# Side-chain substitutions in a minibinder against a DUF6429 protein

A tryptophan on a strand stands out in a binding site otherwise built from helices and loops. It belongs to the target, a DUF6429 domain-containing protein from Alphaproteobacteria. All structures here, and all verdicts on whether a substitution helped, hurt or left binding alone, came from computation rather than measurement.

Target sequence: MTLDTDKIDDAALAILSLTLHDGDRVWKGIDWNITDRLFEKGLIYDPKNKTKSLSLTPEGIAHARAILAREFSKAE

Starting minibinder, 74 residues: SEEDEDERLLEATFDAIQGSIKAALASAVVIISPGASEEAKARHREAFDRNIDLLKRLHELAPELIRRLREYRQ

The two are predicted to dock like this:
């Protein structure tokens, strides 16, 4: 069985981005393996911290917006 | 007090946000799995959509609670 981890990571980033606050922060809530891949992809800053939140990079924010527009907008 | 109640509600809202994120993502994993039955995928699509709707509502609520807590401190 082969999972499409790029689709999983895209879904995770888009879901997290629905909680954007204070410019670039989102709440933690996903598995560490997904979080690590997002960090490796440059979409979030280092997730190892004592807070309940993550910071998205500018690329992460743009990527999340593109996913939401493509996958969660009503079709025209 | 109303302030204390709003603080507890804000914390509960954050906990629910985390739960909705985890549940939506767990369903997404099933949906994309080649080995999952069509029945399981359909159930998890419904669950995914419910958790996305819930997450959007919870995120709308959090700014309002923060605004009210700031007003109590004025």
């Amino acid at each position: 069985m082969t999972l499409d981890t790029d689709k999983i990571d895209d879904a995770a980033l888009a879901i997290l981005s629905l909680t954007l606050h204070d410019g670039d922060r989102v709440w933690k809530g996903i598995d560490w393996n997904i979080t690590d891949r997002l960090f490796e992809k440059g979409l979030i800053y280092d997730p190892k911290n004592k807070t309940k939140s993550l910071s998205l990079t500018p690329e992460g924010i743009a990527h999340a917006r593109a996913i939401l527009a493509r996958e969660f907008s009503k079709a025209e | 007090s109303e302030e204390d109640e709003d603080e507890r509600l804000l914390e509960a809202t954050f906990d629910a946000i985390q739960g909705s994120i985890k549940a939506a993502l767990a369903s997404a994993v099933v949906i994309i799995s080649p080995g999952a039955s069509e029945e399981a995928k359909a159930r998890h699509r419904e669950a995914f959509d419910r958790n996305i709707d819930l997450l959007k509502r919870l995120h709308e609520l959090a700014p309002e609670l923060i605004r009210r807590l700031r007003e109590y401190r004025q």

In the starting model, binder helix 1 ran from target W27 across a nonpolar patch that included I8, A12 and I15. Binder helix 2 lay against target I15, L18 and T19.

## 1. I52T

Binder I52, on helix 2, rested against target L18. With threonine there, predicted affinity was higher, and the variant became the current lead. T52 touched the same leucine, so the contacts did not explain the gain. A smaller, more polar side chain may have suited a partly exposed position.

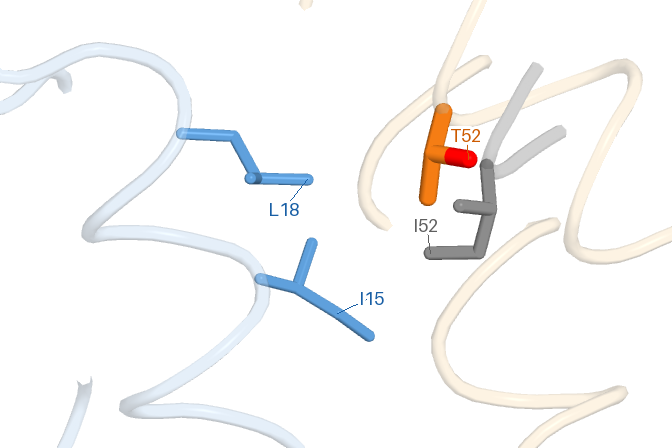
I52T beside target I15 and L18, with the old side chain gray, the new one orange and target residues blue. Each close-up shows one of several predicted models, with close polar atoms joined by dashes; only those that persist from model to model count as bonds in the text.

## 2. L55S

On helix 2, binder L55 sat against target L18 and T19. The predicted effect of serine was strongly negative, and leucine stayed. The variant could not be placed reliably on the target, probably because a small hydroxyl side chain could not replace leucine's nonpolar bulk.

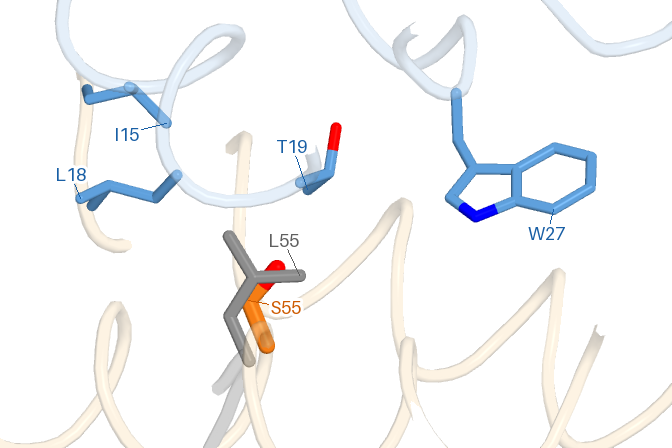
L55S with target I15, L18, T19 and W27.

## 3. F14S

Binder F14, on helix 1, touched target K52 in the current lead. Predicted affinity was lower with serine, which was not kept. S14 contacted target W27 instead, but likely offered too little surface to replace an aromatic ring lying along the lysine's hydrocarbon stem.

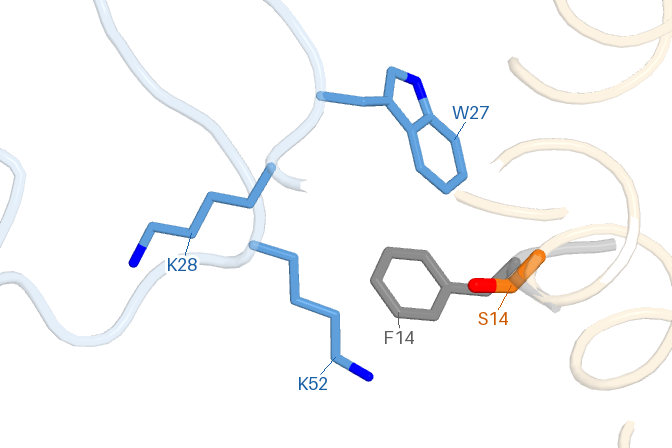
F14S near target W27, K28 and K52.

## 4. Q18E+I32L

Both positions lay on binder helix 1, where Q18 grazed target K28 and G29, and I32 met target K7. Together the substitutions had a positive predicted effect and were carried forward. E18 settled against target G29, while L32 reached target F72. Leucine against an aromatic ring was a plausible source of the gain, but neither substitution was tested alone.

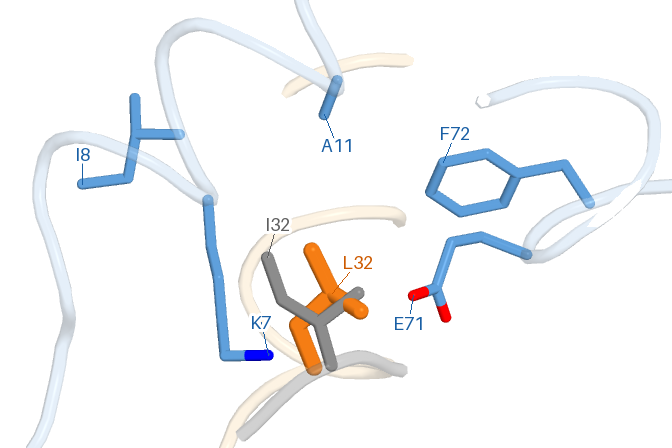
I32L among target K7, I8, A11, E71 and F72.

## 5. L55F

This variant put an aromatic ring where binder L55 met target L18 and T19. Predicted affinity was far lower, and the current lead stood. No dependable bound arrangement emerged. Since both serine and phenylalanine fared badly, the site appeared to need leucine's size and shape as well as its nonpolar character.

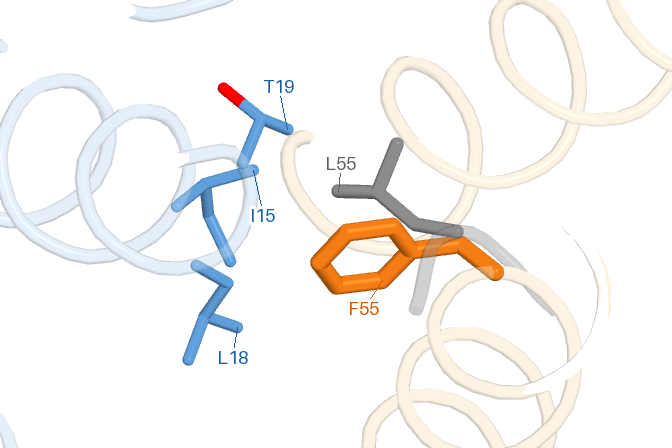
L55F beside target I15, L18 and T19.

## 6. P34G+D49G

Binder P34, in the loop between the helices, had no consistent target contact, while D49 on helix 2 touched target K74. The predicted effect was negative, and the pair was dropped. Neither glycine held a target contact, and binder E18 lost target G29. Removing an acid near a lysine may have mattered, as may the extra backbone flexibility at either position.

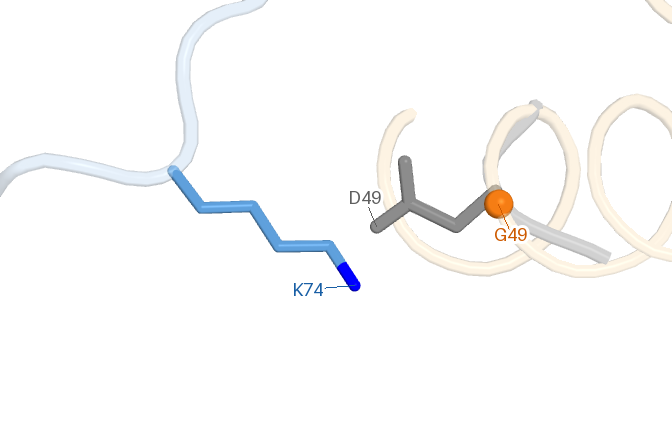
D49G next to target K74.

## 7. I17V

Binder I17, on helix 1, leaned on target W27. Valine gave lower predicted affinity and was set aside. One carbon smaller, V17 only brushed the tryptophan, suggesting that isoleucine's reach was needed to cover the ring.

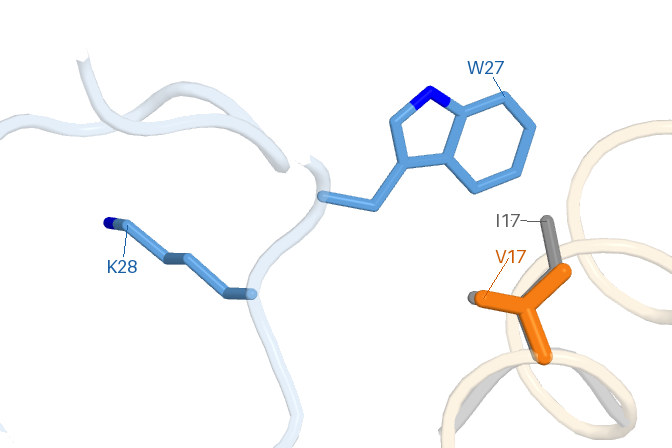
I17V with target W27 and K28.

## 8. L69I

Binder L69, late in helix 2, made no lasting contact with the target. The predicted effect of isoleucine was roughly neutral, so the current lead remained. I69 also stayed off the interface, as might be expected for an exchange of similar residues away from the site.

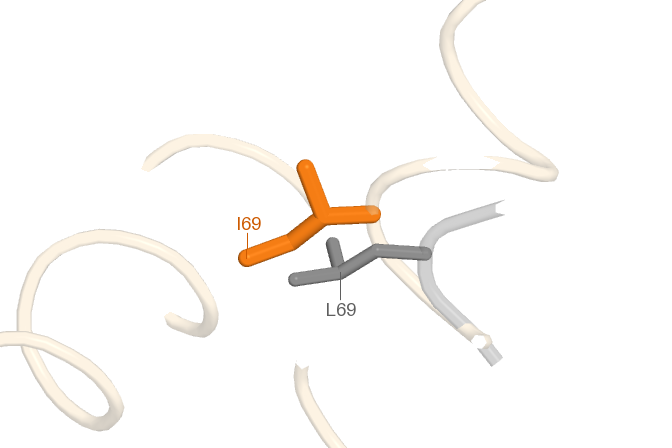
L69I, with no target residue close enough to be drawn.

## 9. E18D+A28E

On binder helix 1, E18 lay against target G29 and A28 against target F72. Predicted affinity was much lower for this pair, and neither was retained. The model gave no trustworthy placement. A charged glutamate in a tight nonpolar space seemed the likelier cause, although the shorter acid at position 18 could have contributed.

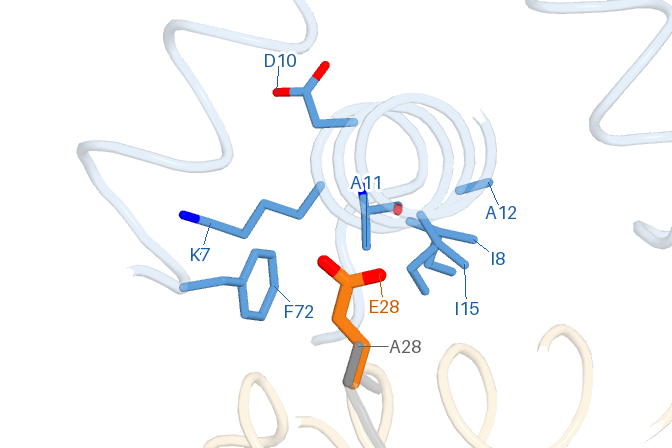
A28E laid onto the current lead's pose, with nearby target residues including I8, A11, I15 and F72.

## 10. L32Q+H59N

Binder L32 touched target F72. H59, on binder helix 2, contacted target T19 and H21 and hydrogen-bonded to W27 and the T19 backbone. Predicted affinity was about unchanged, and the pair was not adopted.

Q32 only skimmed target K7, I8, A11 and F72. N59 lost H21 but kept both hydrogen bonds and added one to the target L20 backbone, while binder I66 reached W27. These gains may have offset looser packing at position 32.

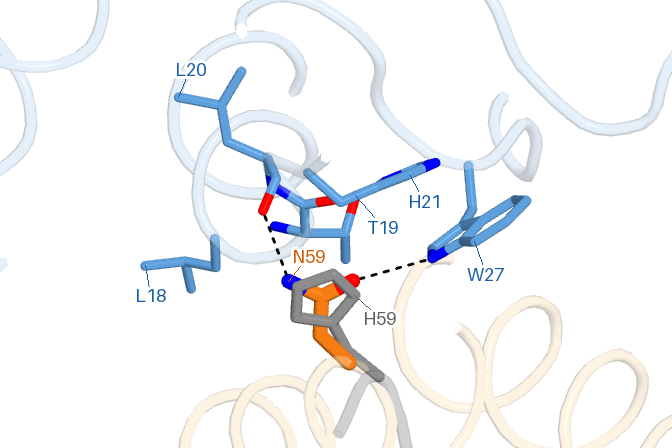
H59N among target L18, T19, L20, H21 and W27.

## 11. P63L

Binder P63 sat within helix 2 without a stable target contact. The predicted effect of leucine was strongly positive, making this variant the current lead. L63 packed against target H21 and binder I66 gained target W27, although binder I21 lost target L16. Proline lacks the backbone NH that a helix uses for hydrogen bonding, so leucine probably steadied the helix while adding contact surface.

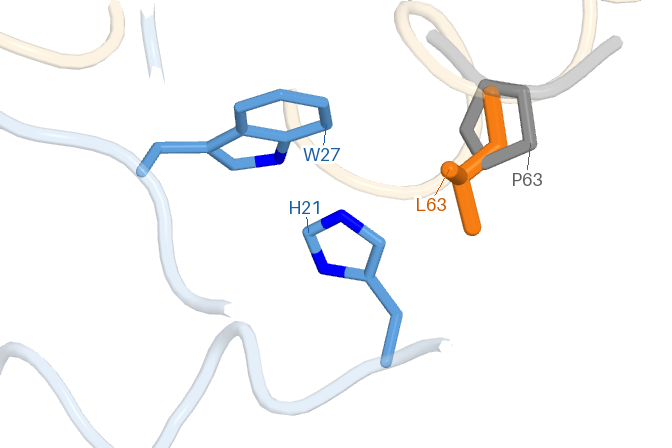
P63L beside target H21 and W27.

## 12. F14L

Binder F14 now spanned target W27 and K52. Leucine left predicted affinity lower, and phenylalanine stayed. L14 kept both partners, but contacts shifted along helix 1. Binder I21, K22 and L32 gained target L16, G29 and K7, respectively, while A28 and L32 lost target F72 and L32 also lost target L3. Together with the serine result, this suggested a preference for a broad aromatic ring.

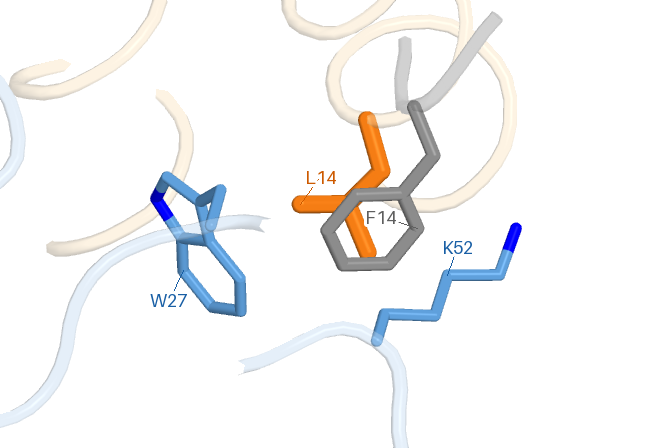
F14L with target W27 and K52.

## 13. A24F+V29M

On binder helix 1, A24 faced target I15 and V29 touched target L3. The variant had far lower predicted affinity and was discarded. F24 added target L18 and M29 added target I8, but binder L32 lost L3, and binder R45 lost its hydrogen bonds to the target F72 and S73 backbone. Extra bulk at either position may have wedged the binder away from those contacts.

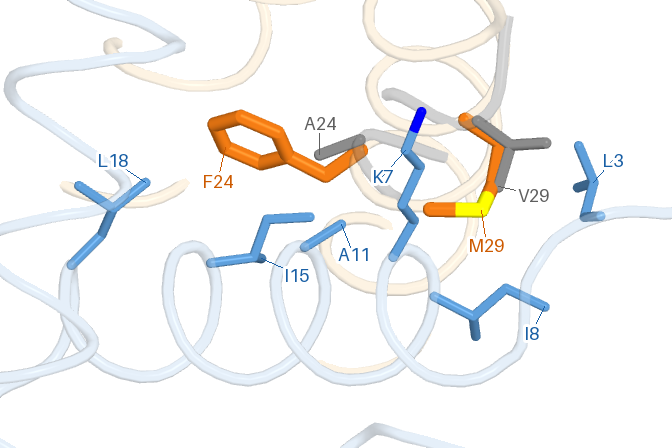
A24F+V29M among target L3, K7, I8, A11, I15 and L18.

## 14. E18K

This substitution reversed the charge of binder E18, which rested on target G29. Predicted affinity stayed about level, and glutamate was retained. K18 made only glancing contact with target K28 and G29, implying that charge mattered little here.

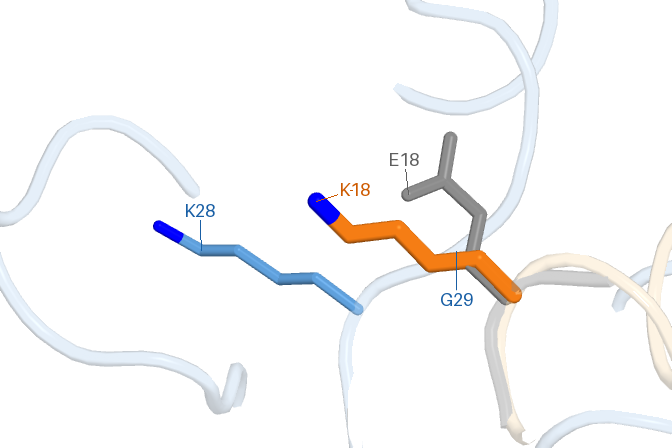
E18K near target K28 and G29.

## 15. A28K+R45P

Binder A28 and R45, on helices 1 and 2, both touched target F72, and R45 also hydrogen-bonded to the backbone of F72 and S73. The predicted effect was severely negative, so both original residues stayed. No reliable complex was obtained. Lysine may have crowded F72, while proline would remove the arginine's hydrogen bonds and could distort helix 2. Their shares could not be separated.

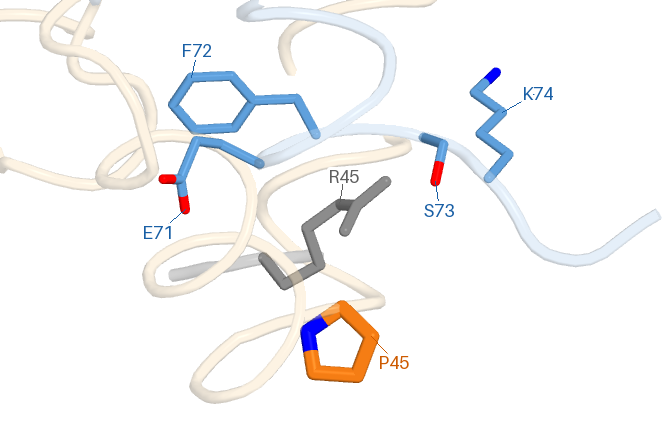
R45P laid onto the current lead's pose, with target E71, F72, S73 and K74.

## 16. E18H

Histidine replaced binder E18 at its contact with target G29. The predicted effect was essentially neutral, leaving the current lead in place. H18 kept that contact and hydrogen-bonded to the target K28 backbone. The bond brought no evident benefit, perhaps because water could serve that backbone equally well.

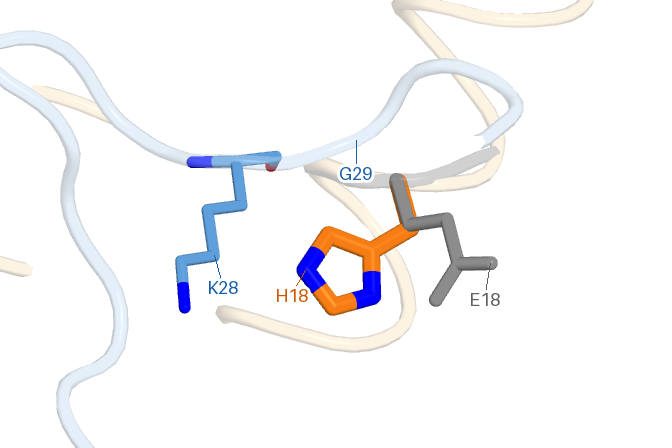
E18H beside target K28 and G29.

## 17. I21S

Binder I21, midway along helix 1, contacted target I15 and G29. Predicted affinity was much the same with serine, which was not carried forward. S21 kept only G29, but binder K22 formed a salt bridge with target D31, and binder L25 reached target I30. Those contacts may have compensated for the lost nonpolar surface.

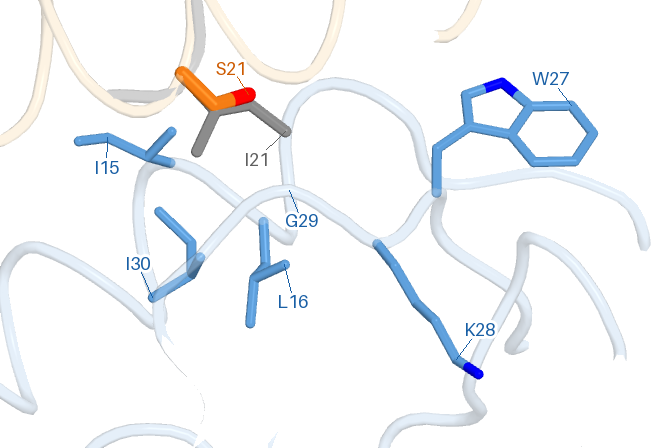
I21S among target I15, L16, W27, K28, G29 and I30.

## The best design and what the target favored

The best design was variant 11, carrying Q18E+I32L+I52T+P63L, with predicted affinity far higher than that of the start.

Final sequence: SEEDEDERLLEATFDAIEGSIKAALASAVVILSPGASEEAKARHREAFDRNTDLLKRLHELALELIRRLREYRQ

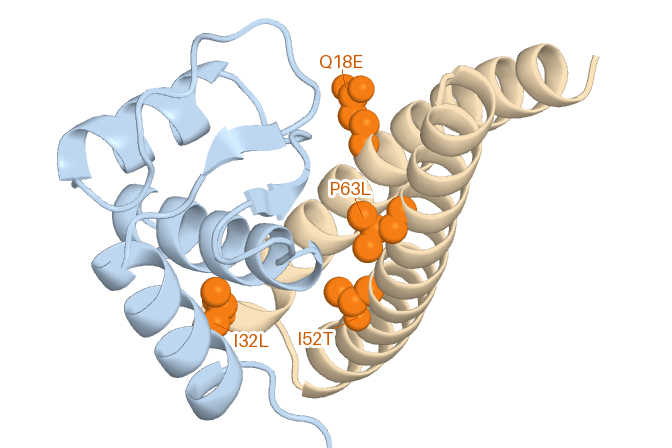
The whole final complex, with the target pale blue, the binder pale orange and side chains that differ from the start as orange spheres.

The confidently modelled interface gathered around three target regions. Binder F14, I17, H59 and I66 surrounded target W27. Binder A24, L25, F48, T52 and L55 covered the target helix bearing I15, L18 and T19. Binder A28, I31, L32, R45 and F48 enclosed target F72. Salt bridges from binder E11 and D53 to target K52 and K74, respectively, were present but untested.

The predictions favored a binder with an aromatic ring at 14, isoleucine's reach at 17, threonine over isoleucine at 52, leucine at 55 and leucine in place of the helical proline at 63. Less certainly, since the evidence came from paired substitutions, they favored small residues at 24 and 28 and arginine at 45. Position 18 accepted glutamate, lysine or histidine, and 21 tolerated serine. The predictions argued against trimming the side chains at 14 and 17, making 55 much smaller or larger and, more tentatively, placing charge at 28 or adding glycine or proline to helix 2.